Engineer: The target is eukaryotic translation initiation factor 5A-1/2 from Magnoliopsida.

Target sequence: MSDEEHHFESKADAGASKTYPQQAGTIRKSGYIVIKGRPCKVVEVSTSKTGKHGHAKCHFVAIDIFNGKKLEDIVPSSHNCDVPHVNRTDYQLIDISEDGFVSLLTENGNTKDDLRLPTDDALLNQVKGGFEEGKDLVLSVMSAMGEEQICAVKDIGTKS

Starting minibinder: SLPESVVEQMEPDMRYLVEELKKLREARRLANMILAFIRKRNYEMGIETMRELLEKAKGYSEEEVSEKDVETMRNTLRIMEEAVQ

Analyst: All structures here, and all verdicts on whether binding rises, falls or holds, are computed rather than measured.

Engineer: With the starting design as the reference, what does R15K do in the binder's first helix?

Analyst: It is predicted to be neutral. Binder R15 hydrogen-bonds to the backbone of target G134, whereas lysine forms a salt bridge with target D136. Binder R25 also gains a salt bridge to target D95 and a hydrogen bond to the target's I96 backbone. The changes seem to balance, and the reference stays.

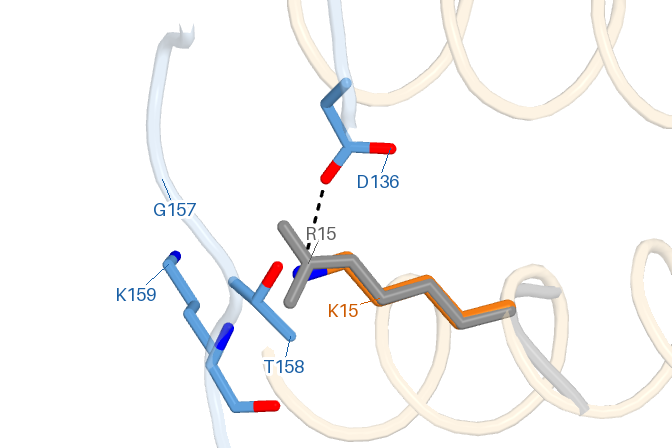
R15K near target D136, G157, T158 and K159, with the old binder laid onto the new pose, the old side chain gray, the new one orange and target residues blue. Here and below, any dashes link polar atoms that lie close in one sampled model; the text follows the consensus of the predictions, so the two can differ.

Engineer: What about R28W, in the second helix?

Analyst: That replacement is predicted to impair binding, so R28 stays. The arginine pairs with target D95 and rests against target F131, while the tryptophan variant cannot be placed reliably. A rigid, uncharged ring probably cannot stand in for a flexible, positive side chain here.

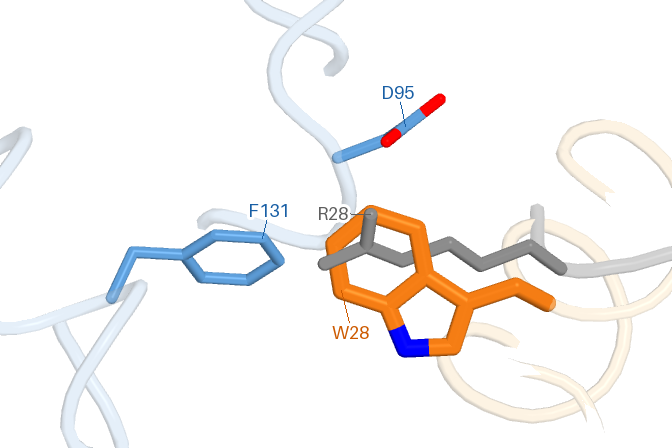
R28W with target D95 and F131.

Engineer: And E62P, in a binder loop?

Analyst: The computed effect is neutral, and it is not kept. Neither glutamate nor proline makes lasting contact with the target. Binder R25 again picks up target D95 and the I96 backbone, without a net benefit.

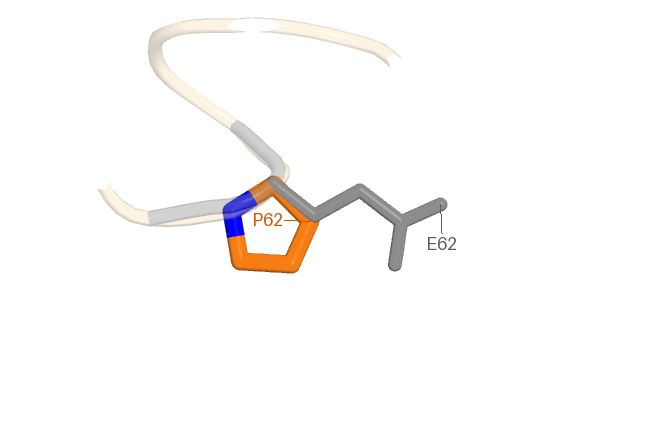
E62P, with the old binder laid onto the new pose and no target residue close enough to draw.

Engineer: How does R28E fare?

Analyst: It is computed to be unfavorable and is set aside. Where arginine meets target D95 and F131, glutamate leaves the binding arrangement uncertain. It would bring a negative charge toward D95, and like tryptophan it removes the positive one, a plausible shared cause.

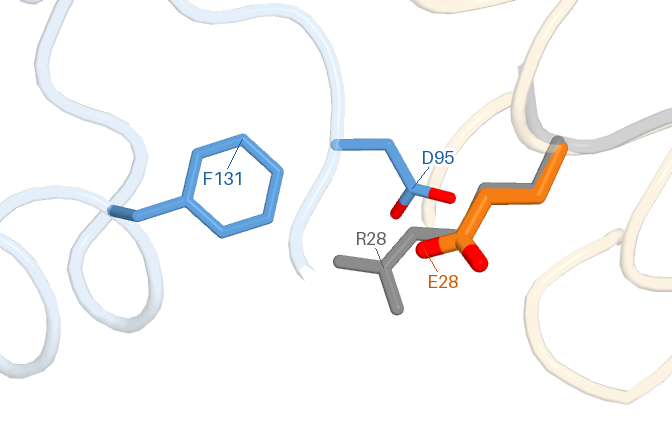
R28E laid onto the earlier design's pose, with target D95 and F131.

Engineer: Further along that helix, what happens with A36R?

Analyst: The prediction is deleterious, so alanine remains. Its methyl group sits against target Q92, and no dependable placement emerges with arginine. The helix may lie too close to the target's strand to admit a long side chain.

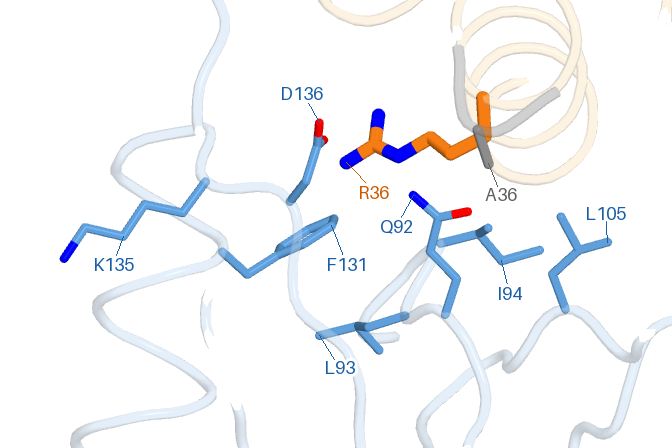
A36R among target residues including Q92, I94, L105 and D136.

Engineer: What does the neighboring replacement L35S do?

Analyst: It is predicted to improve binding and becomes the reference. Leucine has no stable target partner, and serine only grazes target D136. Elsewhere, binder R25 gains a salt bridge with target D95, and binder R39 a hydrogen bond to target Q92. A small polar residue may suit this acidic neighborhood and let nearby side chains settle.

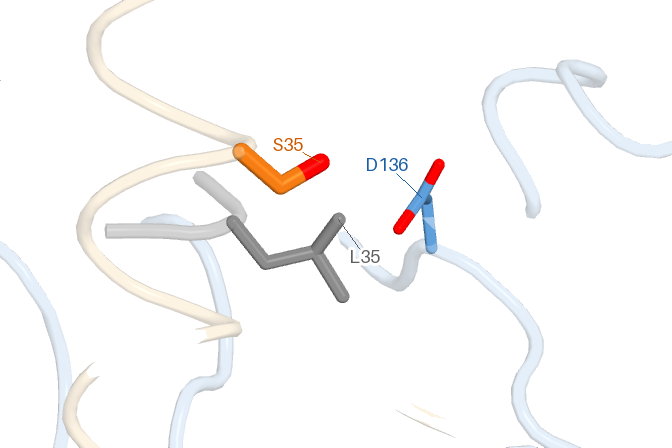
L35S with target D136.

Engineer: With S35 in place, how does R29I do in the same helix?

Analyst: It is computed to be unfavorable, and R29 is retained. Arginine lies against target D95, hydrogen-bonds to S103 and pairs with D113, whereas isoleucine keeps only the D95 contact. The binder also shifts, parting its R28 from target F131 and losing the contacts of its A36 and R39 with target Q92. The cost may come from that wider rearrangement as well as the lost polar bonds.

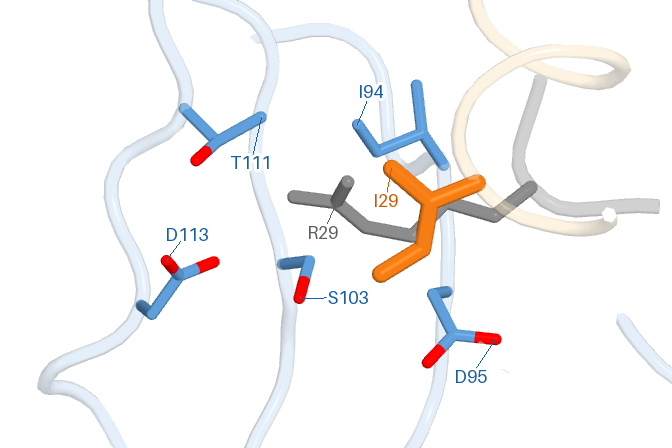
R29I with target I94, D95, S103, T111 and D113.

Engineer: And F37Y, also in the second helix?

Analyst: This variant is predicted to impair binding and is dropped. Phenylalanine leans on target L105 and G109. Tyrosine still meets L105 but hydrogen-bonds to the G109 backbone instead. That bond may not repay the cost of stripping water from the hydroxyl.

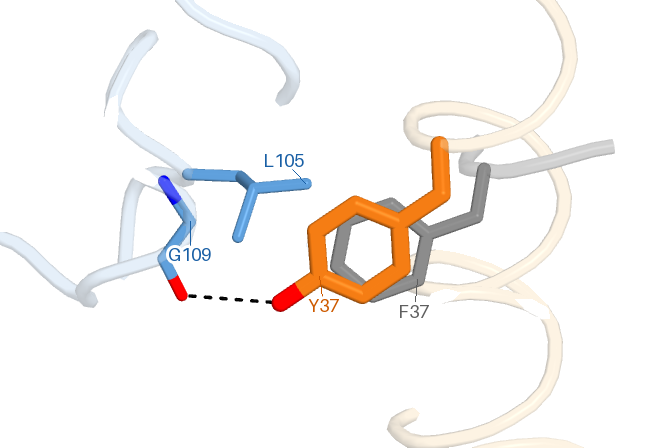
F37Y with target L105 and G109.

Engineer: What does R28W do on the reference carrying S35?

Analyst: Here it is predicted to be strongly deleterious, so the reference holds. Arginine's salt bridge to target D95 and contact with F131 again give way to an unresolved arrangement. S35 apparently does nothing to make this arginine dispensable.

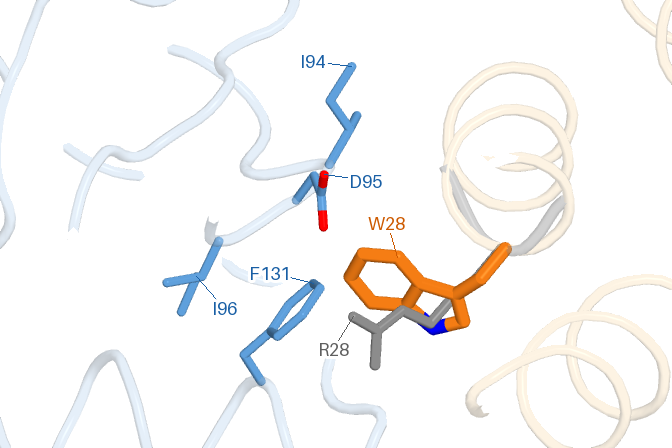
R28W laid onto the earlier design's pose, with target I94, D95, I96 and F131.

Engineer: Back in the first helix, what about E11S?

Analyst: Predicted binding is essentially unchanged, and E11 stays. Neither side chain engages the target consistently, so removing the charge appears to matter little in this design.

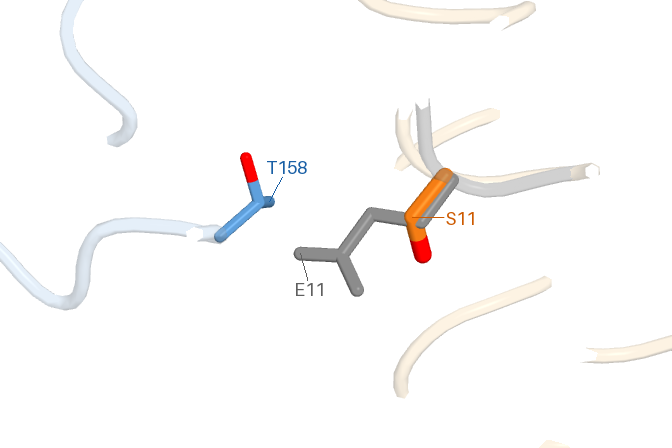
E11S with target T158.

Engineer: How about K40M, in the second helix?

Analyst: It is computed to be favorable and joins S35 in the reference. Lysine only brushes target T106 and E107, while methionine settles against E107, although binder R29 stops resting on target D95. A flexible nonpolar chain may fit along the carbon portion of E107 better than lysine does. An acidic neighbor does not always call for a positive charge.

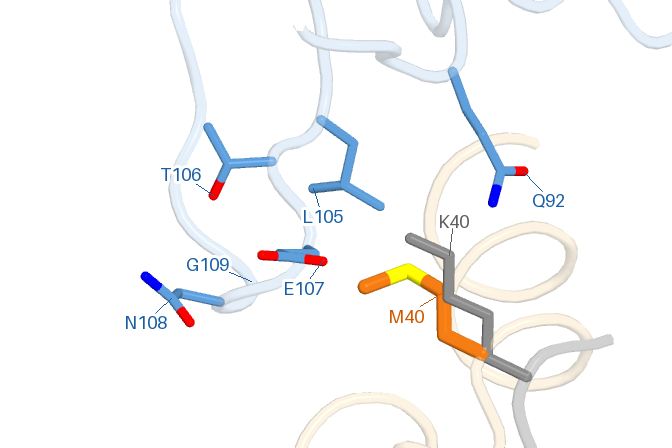
K40M with target Q92, L105, T106, E107, N108 and G109.

Engineer: What is the outcome for E11L on that design?

Analyst: It is predicted to be beneficial and is carried forward. In this reference, binder E11 lies near the like charge of target D136. Leucine has no persistent target contact, and binder R29 returns to rest on target D95. Relief of repulsion may contribute, but serine also removes the charge and is neutral on the earlier reference. The different background or leucine's greater preference for helices could matter, and the contacts don't settle which.

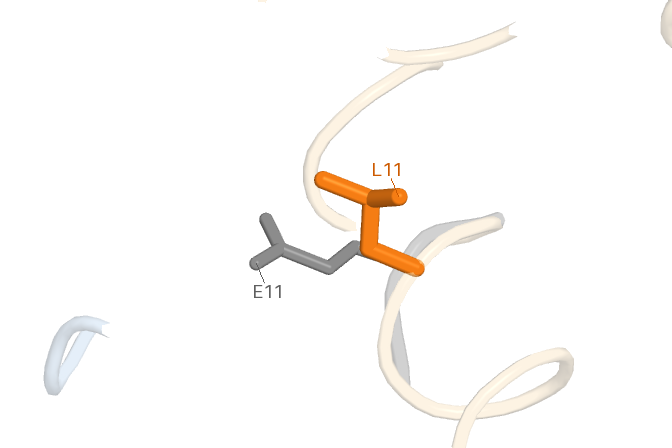
E11L, with no target residue close enough to draw.

Engineer: What does A36L give?

Analyst: It is predicted to impair binding severely and is not adopted. Alanine nestles against target Q92, whereas the leucine variant has no trustworthy placement. Since both charged arginine and nonpolar leucine do poorly here, size is the likely problem.

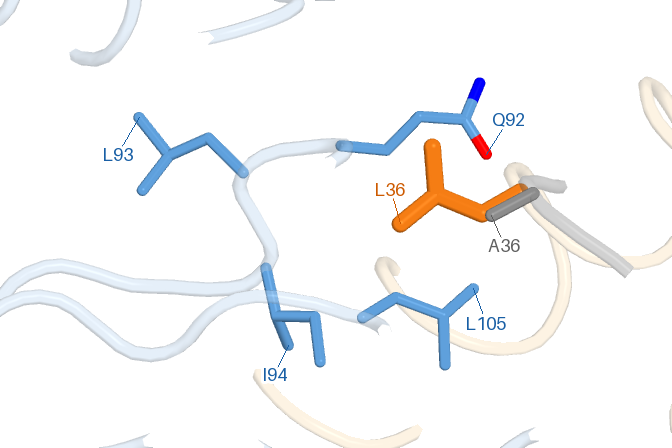
A36L with target Q92, L93, I94 and L105.

Engineer: And R39H, one helical turn further on?

Analyst: That replacement is predicted to improve binding, making it part of the reference. Arginine forms a salt bridge with target D136 and touches I156. Histidine fits against target Q92, D136 and I156 and hydrogen-bonds to D136, though binder R25 loses its packing against target D95. The compact ring seems to fill this spot better while still offering the aspartate a polar partner.

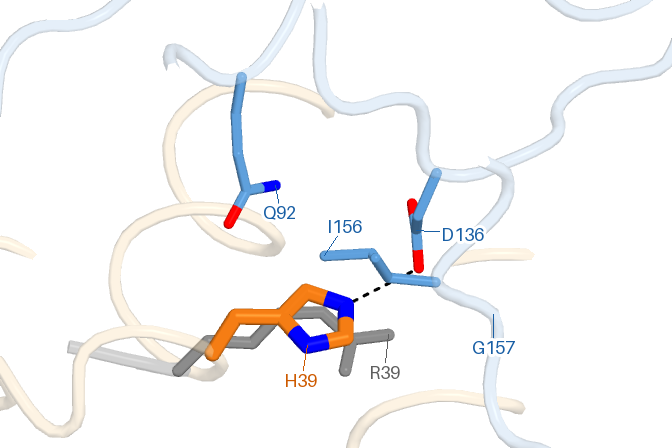
R39H with target Q92, D136, I156 and G157.

Engineer: How does E8N, in the first helix, compare?

Analyst: It comes out neutral in the predictions and is not kept. Glutamate makes only glancing contact with target S160, and asparagine has no regular partner. Binder R25 regains its packing on target D95, while binder R28 trades a hydrogen bond to the target's F131 backbone for a salt bridge with D95, apparently an even exchange.

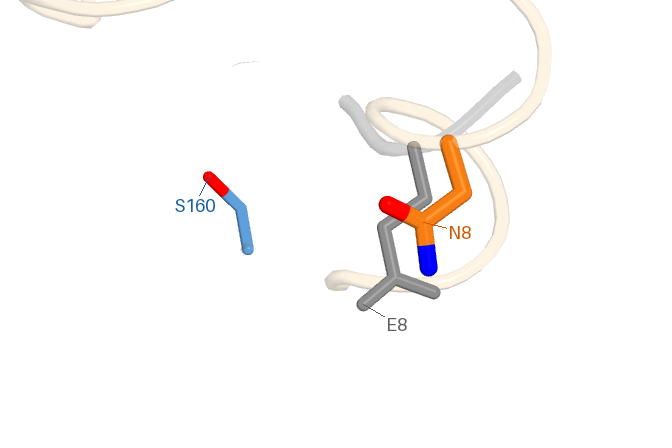
E8N with target S160.

Engineer: What happens with R29P?

Analyst: It is predicted to be neutral, so the reference keeps R29. Here arginine touches target I94, pairs with D95 and D113, and hydrogen-bonds to S103, while proline simply rests on D95. The binder moves, losing the bond from its R28 to the target's F131 backbone and the packing of its H39 against target Q92 and D136. Binder E19 approaches the like charge of D136, but binder K22 now lies against target G134 and bonds to its backbone. That may compensate in part, yet proline usually strains a helix, and the contacts don't explain why it is tolerated when isoleucine, on an earlier reference, is not.

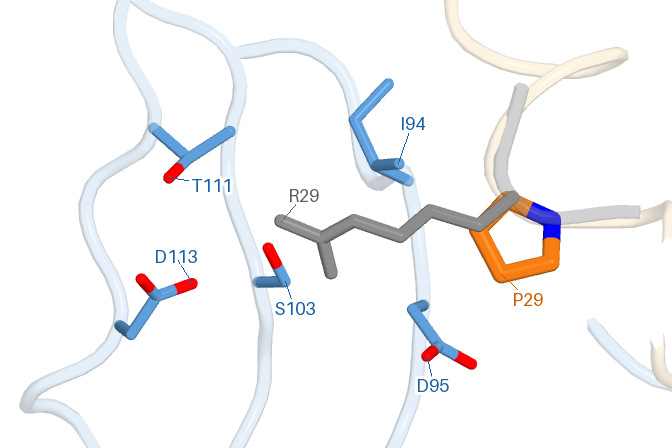
R29P with target I94, D95, S103, T111 and D113.

Engineer: What about E8G?

Analyst: Computed binding is about the same, and the reference stands. Glycine gives up the faint touch on target S160, and binder R28 again swaps the target's F131 backbone for a salt bridge with D95. Together with the asparagine variant, this suggests that binder position 8 contributes little.

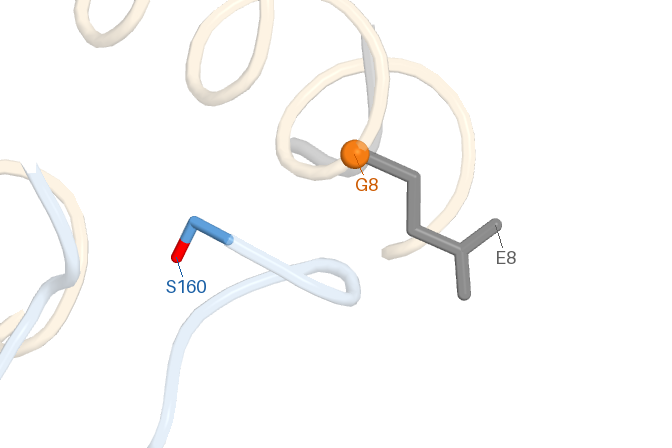
E8G with target S160.

Engineer: Which design is best overall?

Analyst: The one carrying E11L+L35S+R39H+K40M. It is predicted to bind far better than the start, and its interface is modelled with confidence.

Its sequence: SLPESVVEQMLPDMRYLVEELKKLREARRLANMISAFIHMRNYEMGIETMRELLEKAKGYSEEEVSEKDVETMRNTLRIMEEAVQ

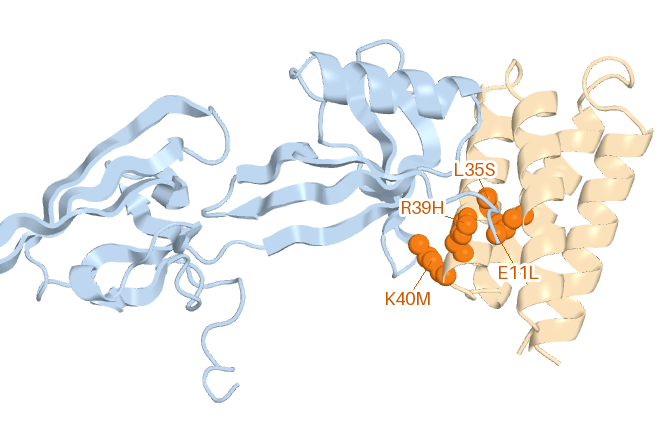
The whole final complex, with the target pale blue, the binder pale orange and the side chains that differ from the start as orange spheres.

Engineer: So what does this target want from a binder?

Analyst: The predictions favor a helix laid against the target's strands, with nonpolar contacts flanked by polar ones. In the best design, binder N32 and M33 cover target I94, with N32 also bonding to its backbone, and binder R25 reaches target D95 and the I96 backbone, though no variant tests those positions. Arginine is preferred at binder position 28, beside target F131 and D95. Binder R29 engages target D95, S103 and D113, but the evidence that it is needed is mixed.

Further along the binder, the predictions favor a small polar serine at 35 near target D136, alanine at 36 against target Q92, and phenylalanine at 37 on target L105 and G109. Histidine suits position 39, among target Q92, D136 and I156, and methionine suits 40, against target L105 and E107. Leucine is favored at binder position 11 without a direct contact, while positions 8 and 62 tolerate the replacements tried and 15 accepts lysine. The changes predicted to be worth avoiding are bulk at 36, tryptophan or a negative charge at 28, isoleucine at 29 and an added hydroxyl at 37.